Mutational analysis of a nanobody against an anti-sigma factor antagonist

The binder covers a largely helical surface of an anti-sigma factor antagonist from Bacteroidota, where hydrophobic side chains lie among basic and small polar ones. Every structure and binding outcome described here is a computational prediction, not a measurement.

Target sequence, possibly one domain of the protein: MNITESKAGEINIVSIEGRLDTTNYGELEHHLSSLTDNDEVQILLDLSQLEYISSSGLRILLMFLKKIKAAEGRFMLCSMSNDIKEIFEISGFINIFEIFDDQEAALK

Starting nanobody: QVQLQESGGGLVQAGGSLRLSCVASGRTNSDFLDVWFRQAPGKERKFVAAILDDETFDAESVKGRFTISRDNAKNTVHLQMNSLKPEDTAVYYCHSFNFDDLKNYWGKGTQVTVSS

A model of the two together, with the target as the first chain:
């Protein structure tokens, strides 16, 4: 799994490539914790290169949603493939996350 | 096999309160996202509230009026509905998502009718 970061104004963009699963969810946890520990709580997670997400991956996303909500921040997701979107729809996650078609939609 | 059963619906006057319950049988753990949905006649099913562990999430239309809670010892999810309005009239559905096997469970619904 590859993680890259960039910034658009006050929004930190975190891009994930590959698989988010039990073998590597700690890498994403480390990146997001580094942001939240430094009060960077305006975060856009770009899922355009995400190929797979496990239950461990879903749990990490929910953990950070809760943490960022508690800090009165904003946790956004964008650019889901149809396969990833189906998982979010089946789980009901589509109802609790802010989800956008792409970065442009999320950053407006 | 997890089974969900809603109760507590009924007819209530505007401004009144109801408490919905959803009893989950067959749960082997507490690792669930529990959700209340509602569906008004002729409309799409809509999110109302969710609970994961001790964190709650509310739809804007019910924020401050409805409270979701969970009693893990009784395998029961509650929806306390206060300051009810006629637009809250719907069938209310209990839903649970299991993180271990990625399975969804739905109840059969309970009718809530708010008269003006």
């Amino acid at each position: 799994m590859n993680i890259t970061e960039s910034k658009a104004g006050e929004i930190n963009i975190v891009s994930i490539e590959g698989r988010l699963d039990t073998t590597n969810y700690g890498e994403l946890e480390h990146h997001l914790s580094s942001l939240t520990d430094n009060d960077e709580v305006q975060i856009l997670l770009d899922l355009s290169q995400l190929e797979y997400i496990s239950s461990s991956g879903l749990r990490i996303l929910l953990m950070f949603l809760k943490k960022i909500k508690a800090a009165e921040g904003r946790f956004m997701l964008c650019s889901m493939s149809n396969d990833i979107k189906e998982i979010f729809e089946i789980s009901g996650f589509i109802n609790i996350f802010e989800i956008f078609d792409d970065q442009e939609a999320a950053l407006k | 096999q997890v089974q969900l059963q809603e109760s507590g619906g009924g007819l209530v006057q505007a401004g009144g309160s109801l408490r919905l319950s959803c009893v989950a049988s067959g749960r082997t753990n507490s690792d669930f996202l529990d959700v209340w949905f509602r569906q008004a006649p002729g409309k799409e099913r809509k999110f109302v509230a969710a609970i994961l562990d001790d964190e709650t999430f509310d739809a804007e239309s019910v924020k401050g009026r409805f409270t979701i809670s969970r009693d893990n010892a009784k395998n029961t999810v509650h929806l306390q509905m206060n300051s009810l309005k006629p637009e809250d009239t719907a069938v209310y559905y209990c839903h649970s998502f299991n993180f271990d096997d990625l399975k969804n469970y739905w109840g059969k619904g309970t009718q809530v009718t708010v008269s003006s």

Numbering is sequential along each chain and follows no antibody scheme. All mutations are in the binder. Each mutant is built on and compared with the current lead, initially the starting nanobody.

Mutant 1. F97W enlarges a CDR3 aromatic that rests against target S91. The predicted verdict is an equivalent binder, and the mutation is not kept. W97 lies against target I87 instead, so the larger ring seems to trade one contact for another of similar worth.

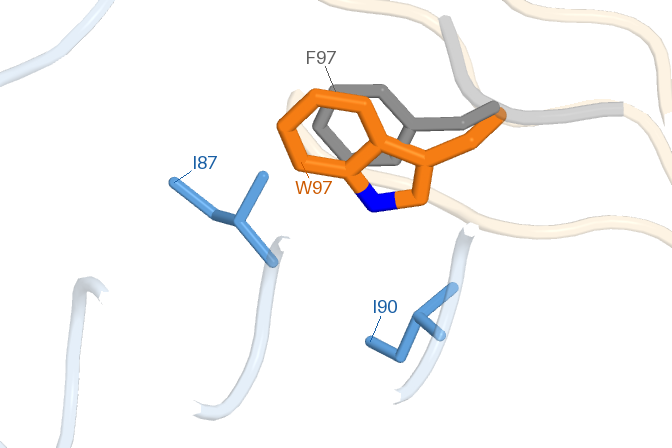
F97W near target I87 and I90, with the old binder laid onto the new pose, the old side chain gray, the new one orange and target residues blue. Throughout, dashed lines are the polar contacts of just the one model drawn; the text counts only contacts that most of the models share.

Mutant 2. D31Y replaces a CDR1 aspartate that forms a salt bridge with target R59. The modelled effect is neutral, and D31 stays. Y31 leans on R59, as does binder F99 now. Arginine can pair with an acid or lie against a ring, and the new packing may offset the lost charge pair.

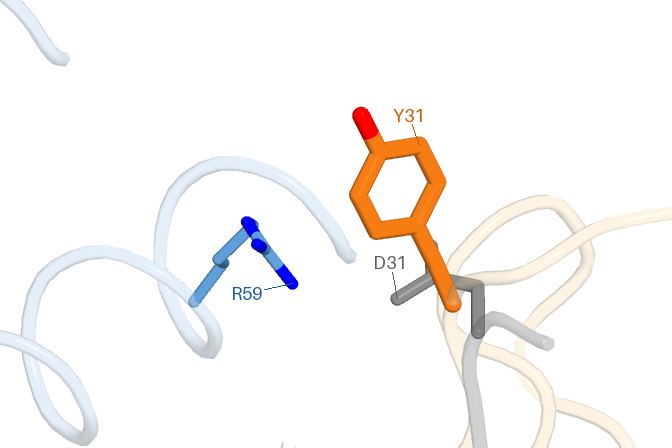
D31Y beside target R59.

Mutant 3. F97H puts a smaller, polar ring in place of the phenylalanine touching target S91. Against the current lead, predicted binding is equivalent, and the mutation is set aside. H97 hydrogen-bonds to target S55, which plausibly compensates for the S91 contact.

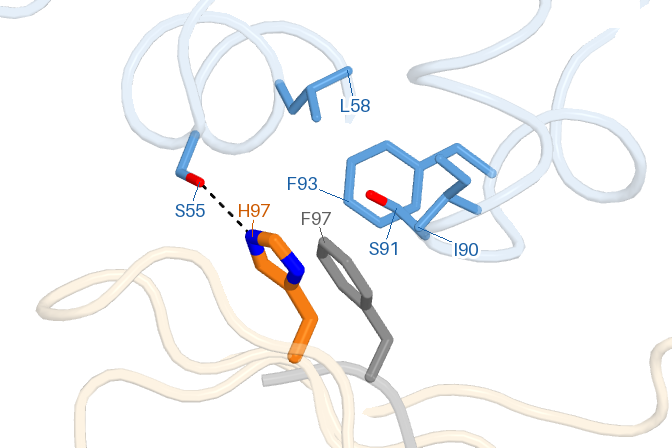
F97H with target S55, L58, I90, S91 and F93.

Mutant 4. L33N+F57D changes a CDR1 leucine that contacts target F93 and a CDR2 phenylalanine that contacts target L65, K66 and I96. The prediction is an impaired binder, and neither mutation is kept. The model gives no reliable placement of the binder. Both mutations bring polar groups to hydrophobic surface, but this mutant alone cannot separate their effects.

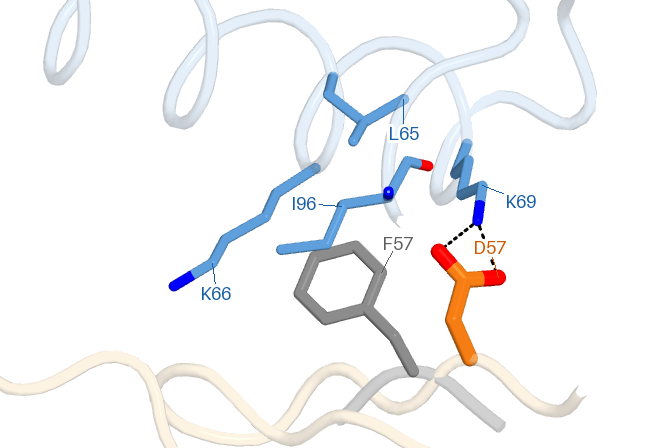
F57D, from L33N+F57D, with target L65, K66, K69 and I96.

Mutant 5. F97D+F99L removes two CDR3 rings, F97 from target S91 and F99 from target L58 and F93. The computed effect is neutral, and the lead is unchanged. The binder shifts, with D97 forming a salt bridge to target R59 and L99 meeting target L62 and K66. Binder D31 pairs with K66 and binder L33 reaches L62, while binder F47 and N104 lose target I96 and I90, respectively. The gains and losses appear to cancel.

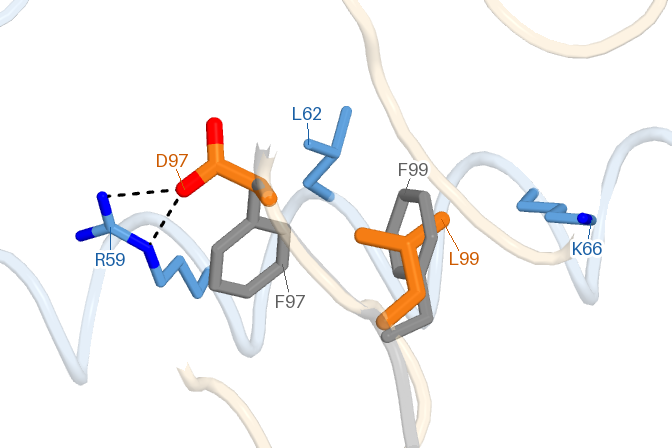
F97D+F99L with target R59, L62 and K66, the old binder laid onto the new pose.

Mutant 6. F57D alone replaces the ring that lies across target L65, K66 and I96. Relative to the current lead, predicted binding is weaker, and F57 is retained. Again no dependable pose emerges. Despite the nearby target lysines, a short acid probably cannot replace a ring covering leucine and isoleucine. This mutation suffices to explain mutant 4, leaving the effect of L33N unknown.

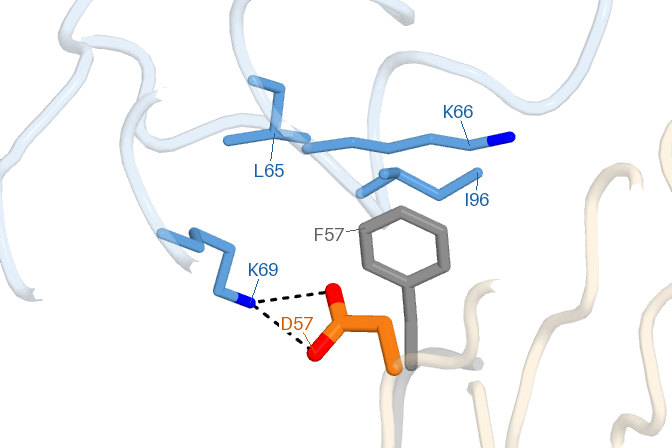
F57D with target L65, K66, K69 and I96.

Mutant 7. F99I substitutes a branched aliphatic side chain for the CDR3 ring touching target L58 and F93. The predicted verdict is a greatly improved binder, which becomes the current lead. The pose shifts and I99 settles against target R59 and L62. Binder L33 adds target G92 and I96, binder D31 packs against R59, and binder F47 gives up I96. The compact side chain may let CDR1 seat more closely. Leucine brought no predicted gain in mutant 5, so either the branching matters or F97D masked a benefit.

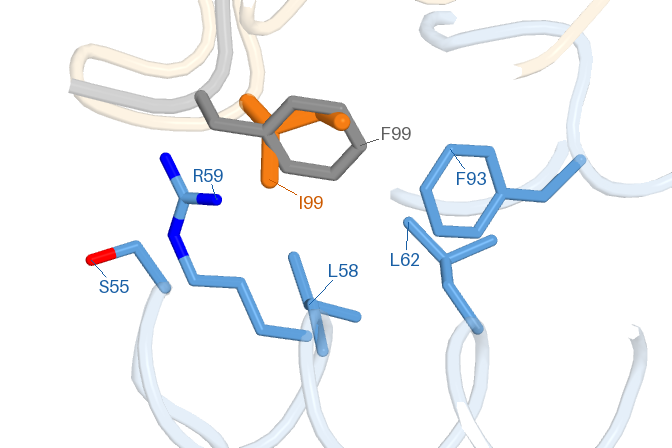
F99I with target S55, L58, R59, L62 and F93.

Mutant 8. F57M places a flexible hydrophobic chain where the ring now contacts target L65, K69 and I96. The modelled result is a large loss, and the mutation is dropped. The binder cannot be positioned with confidence. Together with F57D, this suggests that the site needs the broad, rigid face of a ring and that hydrophobicity alone is insufficient.

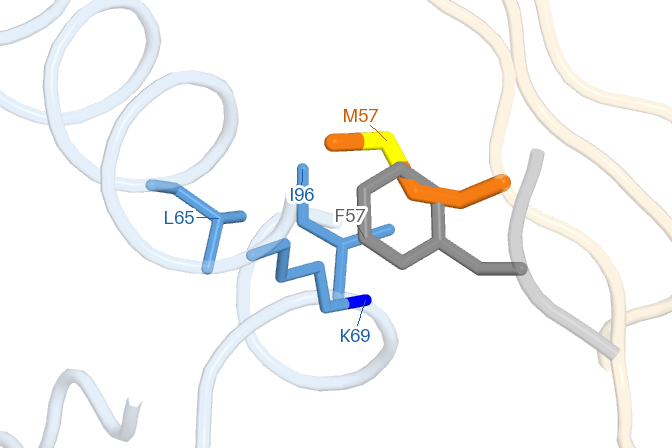
F57M with target L65, K69 and I96.

Mutant 9. L33I+D100P alters the leucine lying against target G92, F93 and I96 and a CDR3 aspartate paired with target R59. Against the current lead, predicted binding is much weaker, and both mutations are discarded. In a shifted pose, I33 keeps only F93 and P100 makes no consistent target contact. Binder D31 loses its packing against R59, and binder E55 loses target K66 and K69. Reduced hydrophobic coverage, the missing salt bridge or a proline-constrained loop could each contribute.

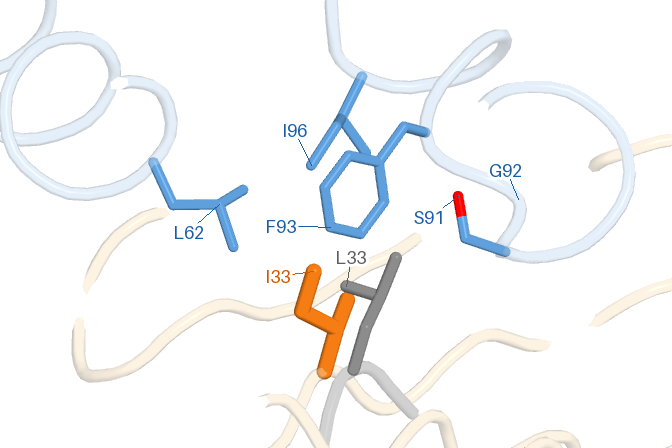
L33I, from L33I+D100P, with target L62, S91, G92, F93 and I96.

Mutant 10. F97K introduces a positive charge in place of the ring, which now touches target S91 and F93. The prediction is a severely impaired binder, so F97 stays. K97 keeps both contacts and adds a hydrogen bond to the S91 backbone, but binder D31 loses its packing against target R59 and binder E55 its salt bridge to target K69. The local contacts do not explain the size of the drop. A cation may be unwelcome near this basic surface, since the uncharged and acidic replacements were tolerated, although on the earlier lead.

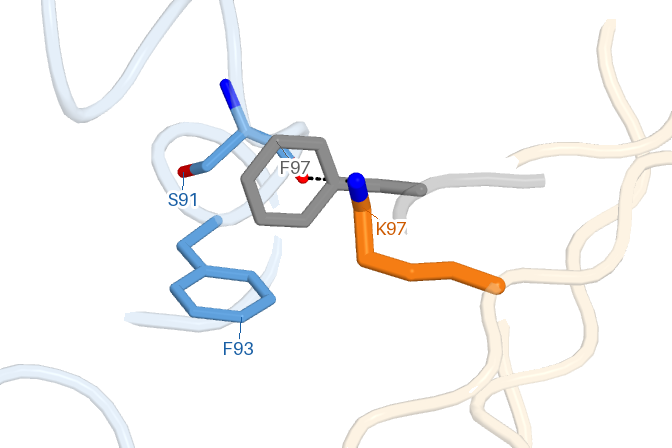
F97K with target S91 and F93.

Mutant 11. H95S shortens a histidine at the base of CDR3 that only grazes target I90 and S91. The computed effect is neutral, and H95 remains. S95 has no persistent target contact, while binder N104 gains a hydrogen bond to the I90 backbone. The histidine seems to contribute little in this lead.

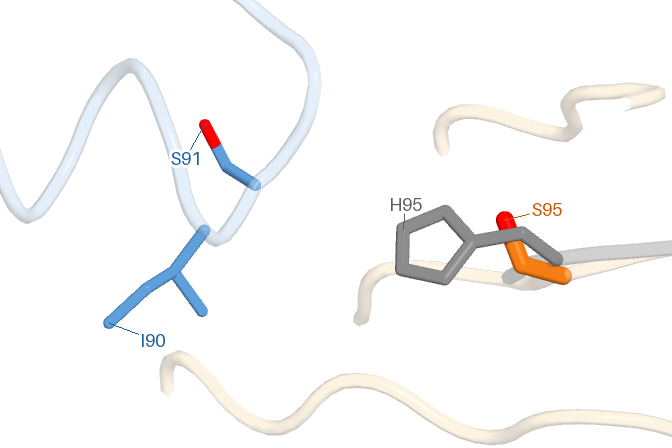
H95S near target I90 and S91.

Mutant 12. L33Q+L52R replaces two leucines, L33 against target G92, F93 and I96, and L52 in CDR2 against target L62 and K66. Compared with the current lead, predicted binding is far weaker, and neither mutation is kept. No trustworthy pose is obtained. Glutamine would bring an amide to a hydrophobic patch and arginine a positive charge beside K66; either or both may be responsible.

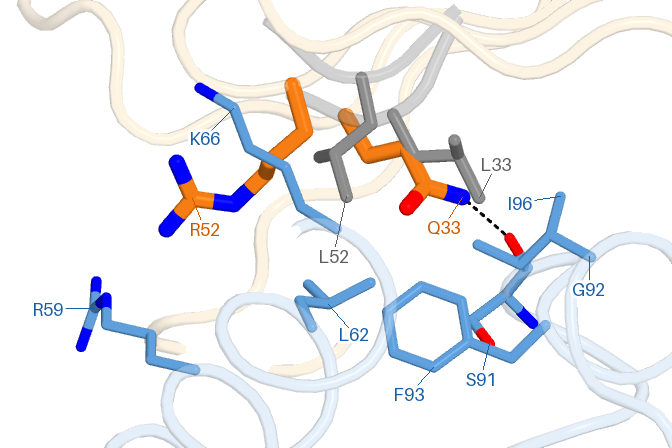
L33Q+L52R with target R59, L62, K66, S91, G92, F93 and I96.

Mutant 13. L102M+N104Y changes two CDR3 residues, which touch target S55 and I90, respectively. The predicted verdict is an improved binder, and both mutations enter the current lead. M102 keeps S55 and extends to target L58 and I87, while Y104 lies against I90. Binder H95 now contacts target S91 and hydrogen-bonds to the I90 backbone, and binder F97 reaches L58. Binder L52 and F57 lose target K66 and K69, respectively. Wider hydrophobic coverage by CDR3 probably outweighs these losses, though neither mutation can be credited alone.

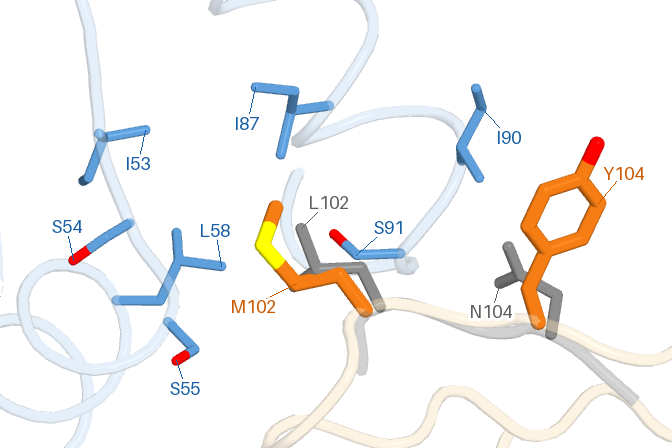
L102M+N104Y with target I53, S54, S55, L58, I87, I90 and S91.

Mutant 14. E55M removes a CDR2 glutamate that lies along target K66 and forms a salt bridge with target K69. The modelled effect is neutral, and E55 is retained. M55 preserves the K66 contact without the charge pair, suggesting that this salt bridge adds little by itself.

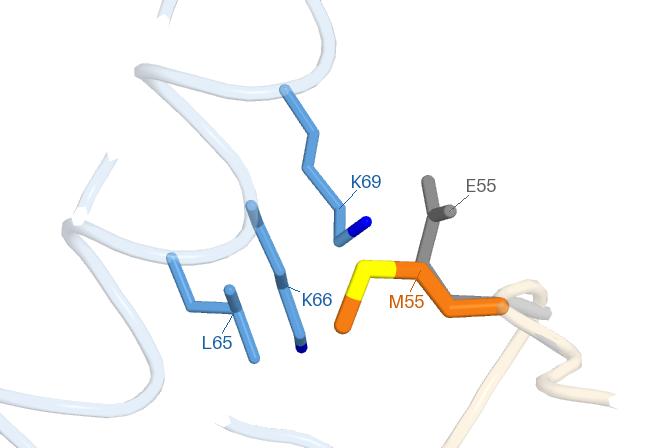
E55M with target L65, K66 and K69.

Mutant 15. D53E lengthens a CDR2 acid paired with target K66. Against the current lead, predicted binding is equivalent, and D53 stays. E53 makes the same salt bridge, presumably because the flexible lysine accommodates either length.

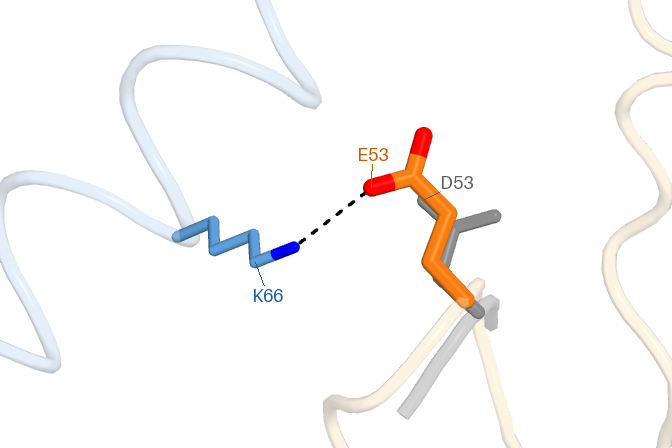
D53E beside target K66.

Mutant 16. L52V shortens the CDR2 leucine resting on target L62. The prediction is an improved binder, which becomes the current lead. V52 still touches L62. Binder I99 exchanges L62 for target F93, and binder H95 loses its packing against target S91. The smaller side chain may let the loops settle better, but the contacts do not clearly account for the gain.

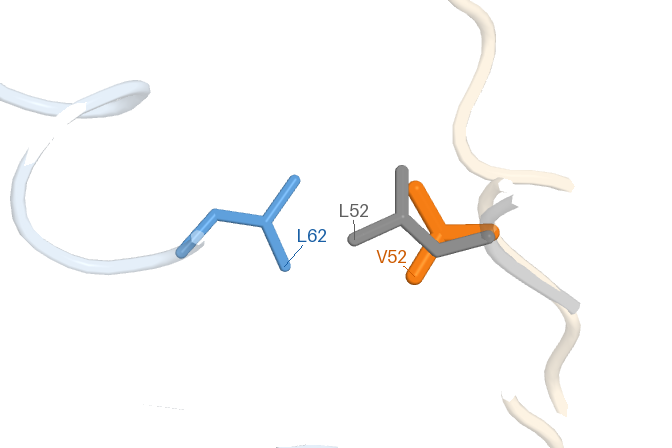
L52V beside target L62.

The best design overall is mutant 16, carrying L52V+F99I+L102M+N104Y. It is predicted to bind far better than the starting nanobody, and its interface is modelled with confidence.

Final sequence: QVQLQESGGGLVQAGGSLRLSCVASGRTNSDFLDVWFRQAPGKERKFVAAIVDDETFDAESVKGRFTISRDNAKNTVHLQMNSLKPEDTAVYYCHSFNIDDMKYYWGKGTQVTVSS

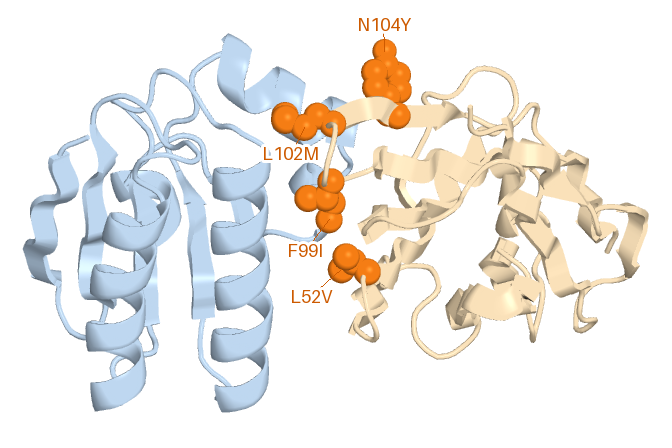
The final complex, with the target pale blue, the binder pale orange and side chains that differ from the start as orange spheres.

On this target, the predictions favor hydrophobic coverage of the helical face, with side-chain shape closely matched. Binder position 57 calls for an aromatic ring over target L65 and I96. Compact aliphatic residues suit position 99, where isoleucine meets target R59 and F93, and position 52, where valine meets target L62. Leucine at 33 spans target G92, F93 and I96 and is the safest choice, although it was only ever changed alongside another residue. Methionine at 102 and tyrosine at 104 are favored as a pair, lying by target S54 and S55 and by target I90, respectively. Position 97 accepts several rings, and position 95 appears permissive.

Acidic binder residues complement the target's basic ones: D31 and D100 pair with R59, D53 with K66, and E55 with K69. The acids at 31 and 55 can each give way to a residue that keeps the packing, and either acid serves at 53. The predictions argue against aspartate or methionine at 57 and lysine at 97. Less directly, they disfavor polar residues at 33, arginine at 52, and isoleucine at 33 combined with proline at 100.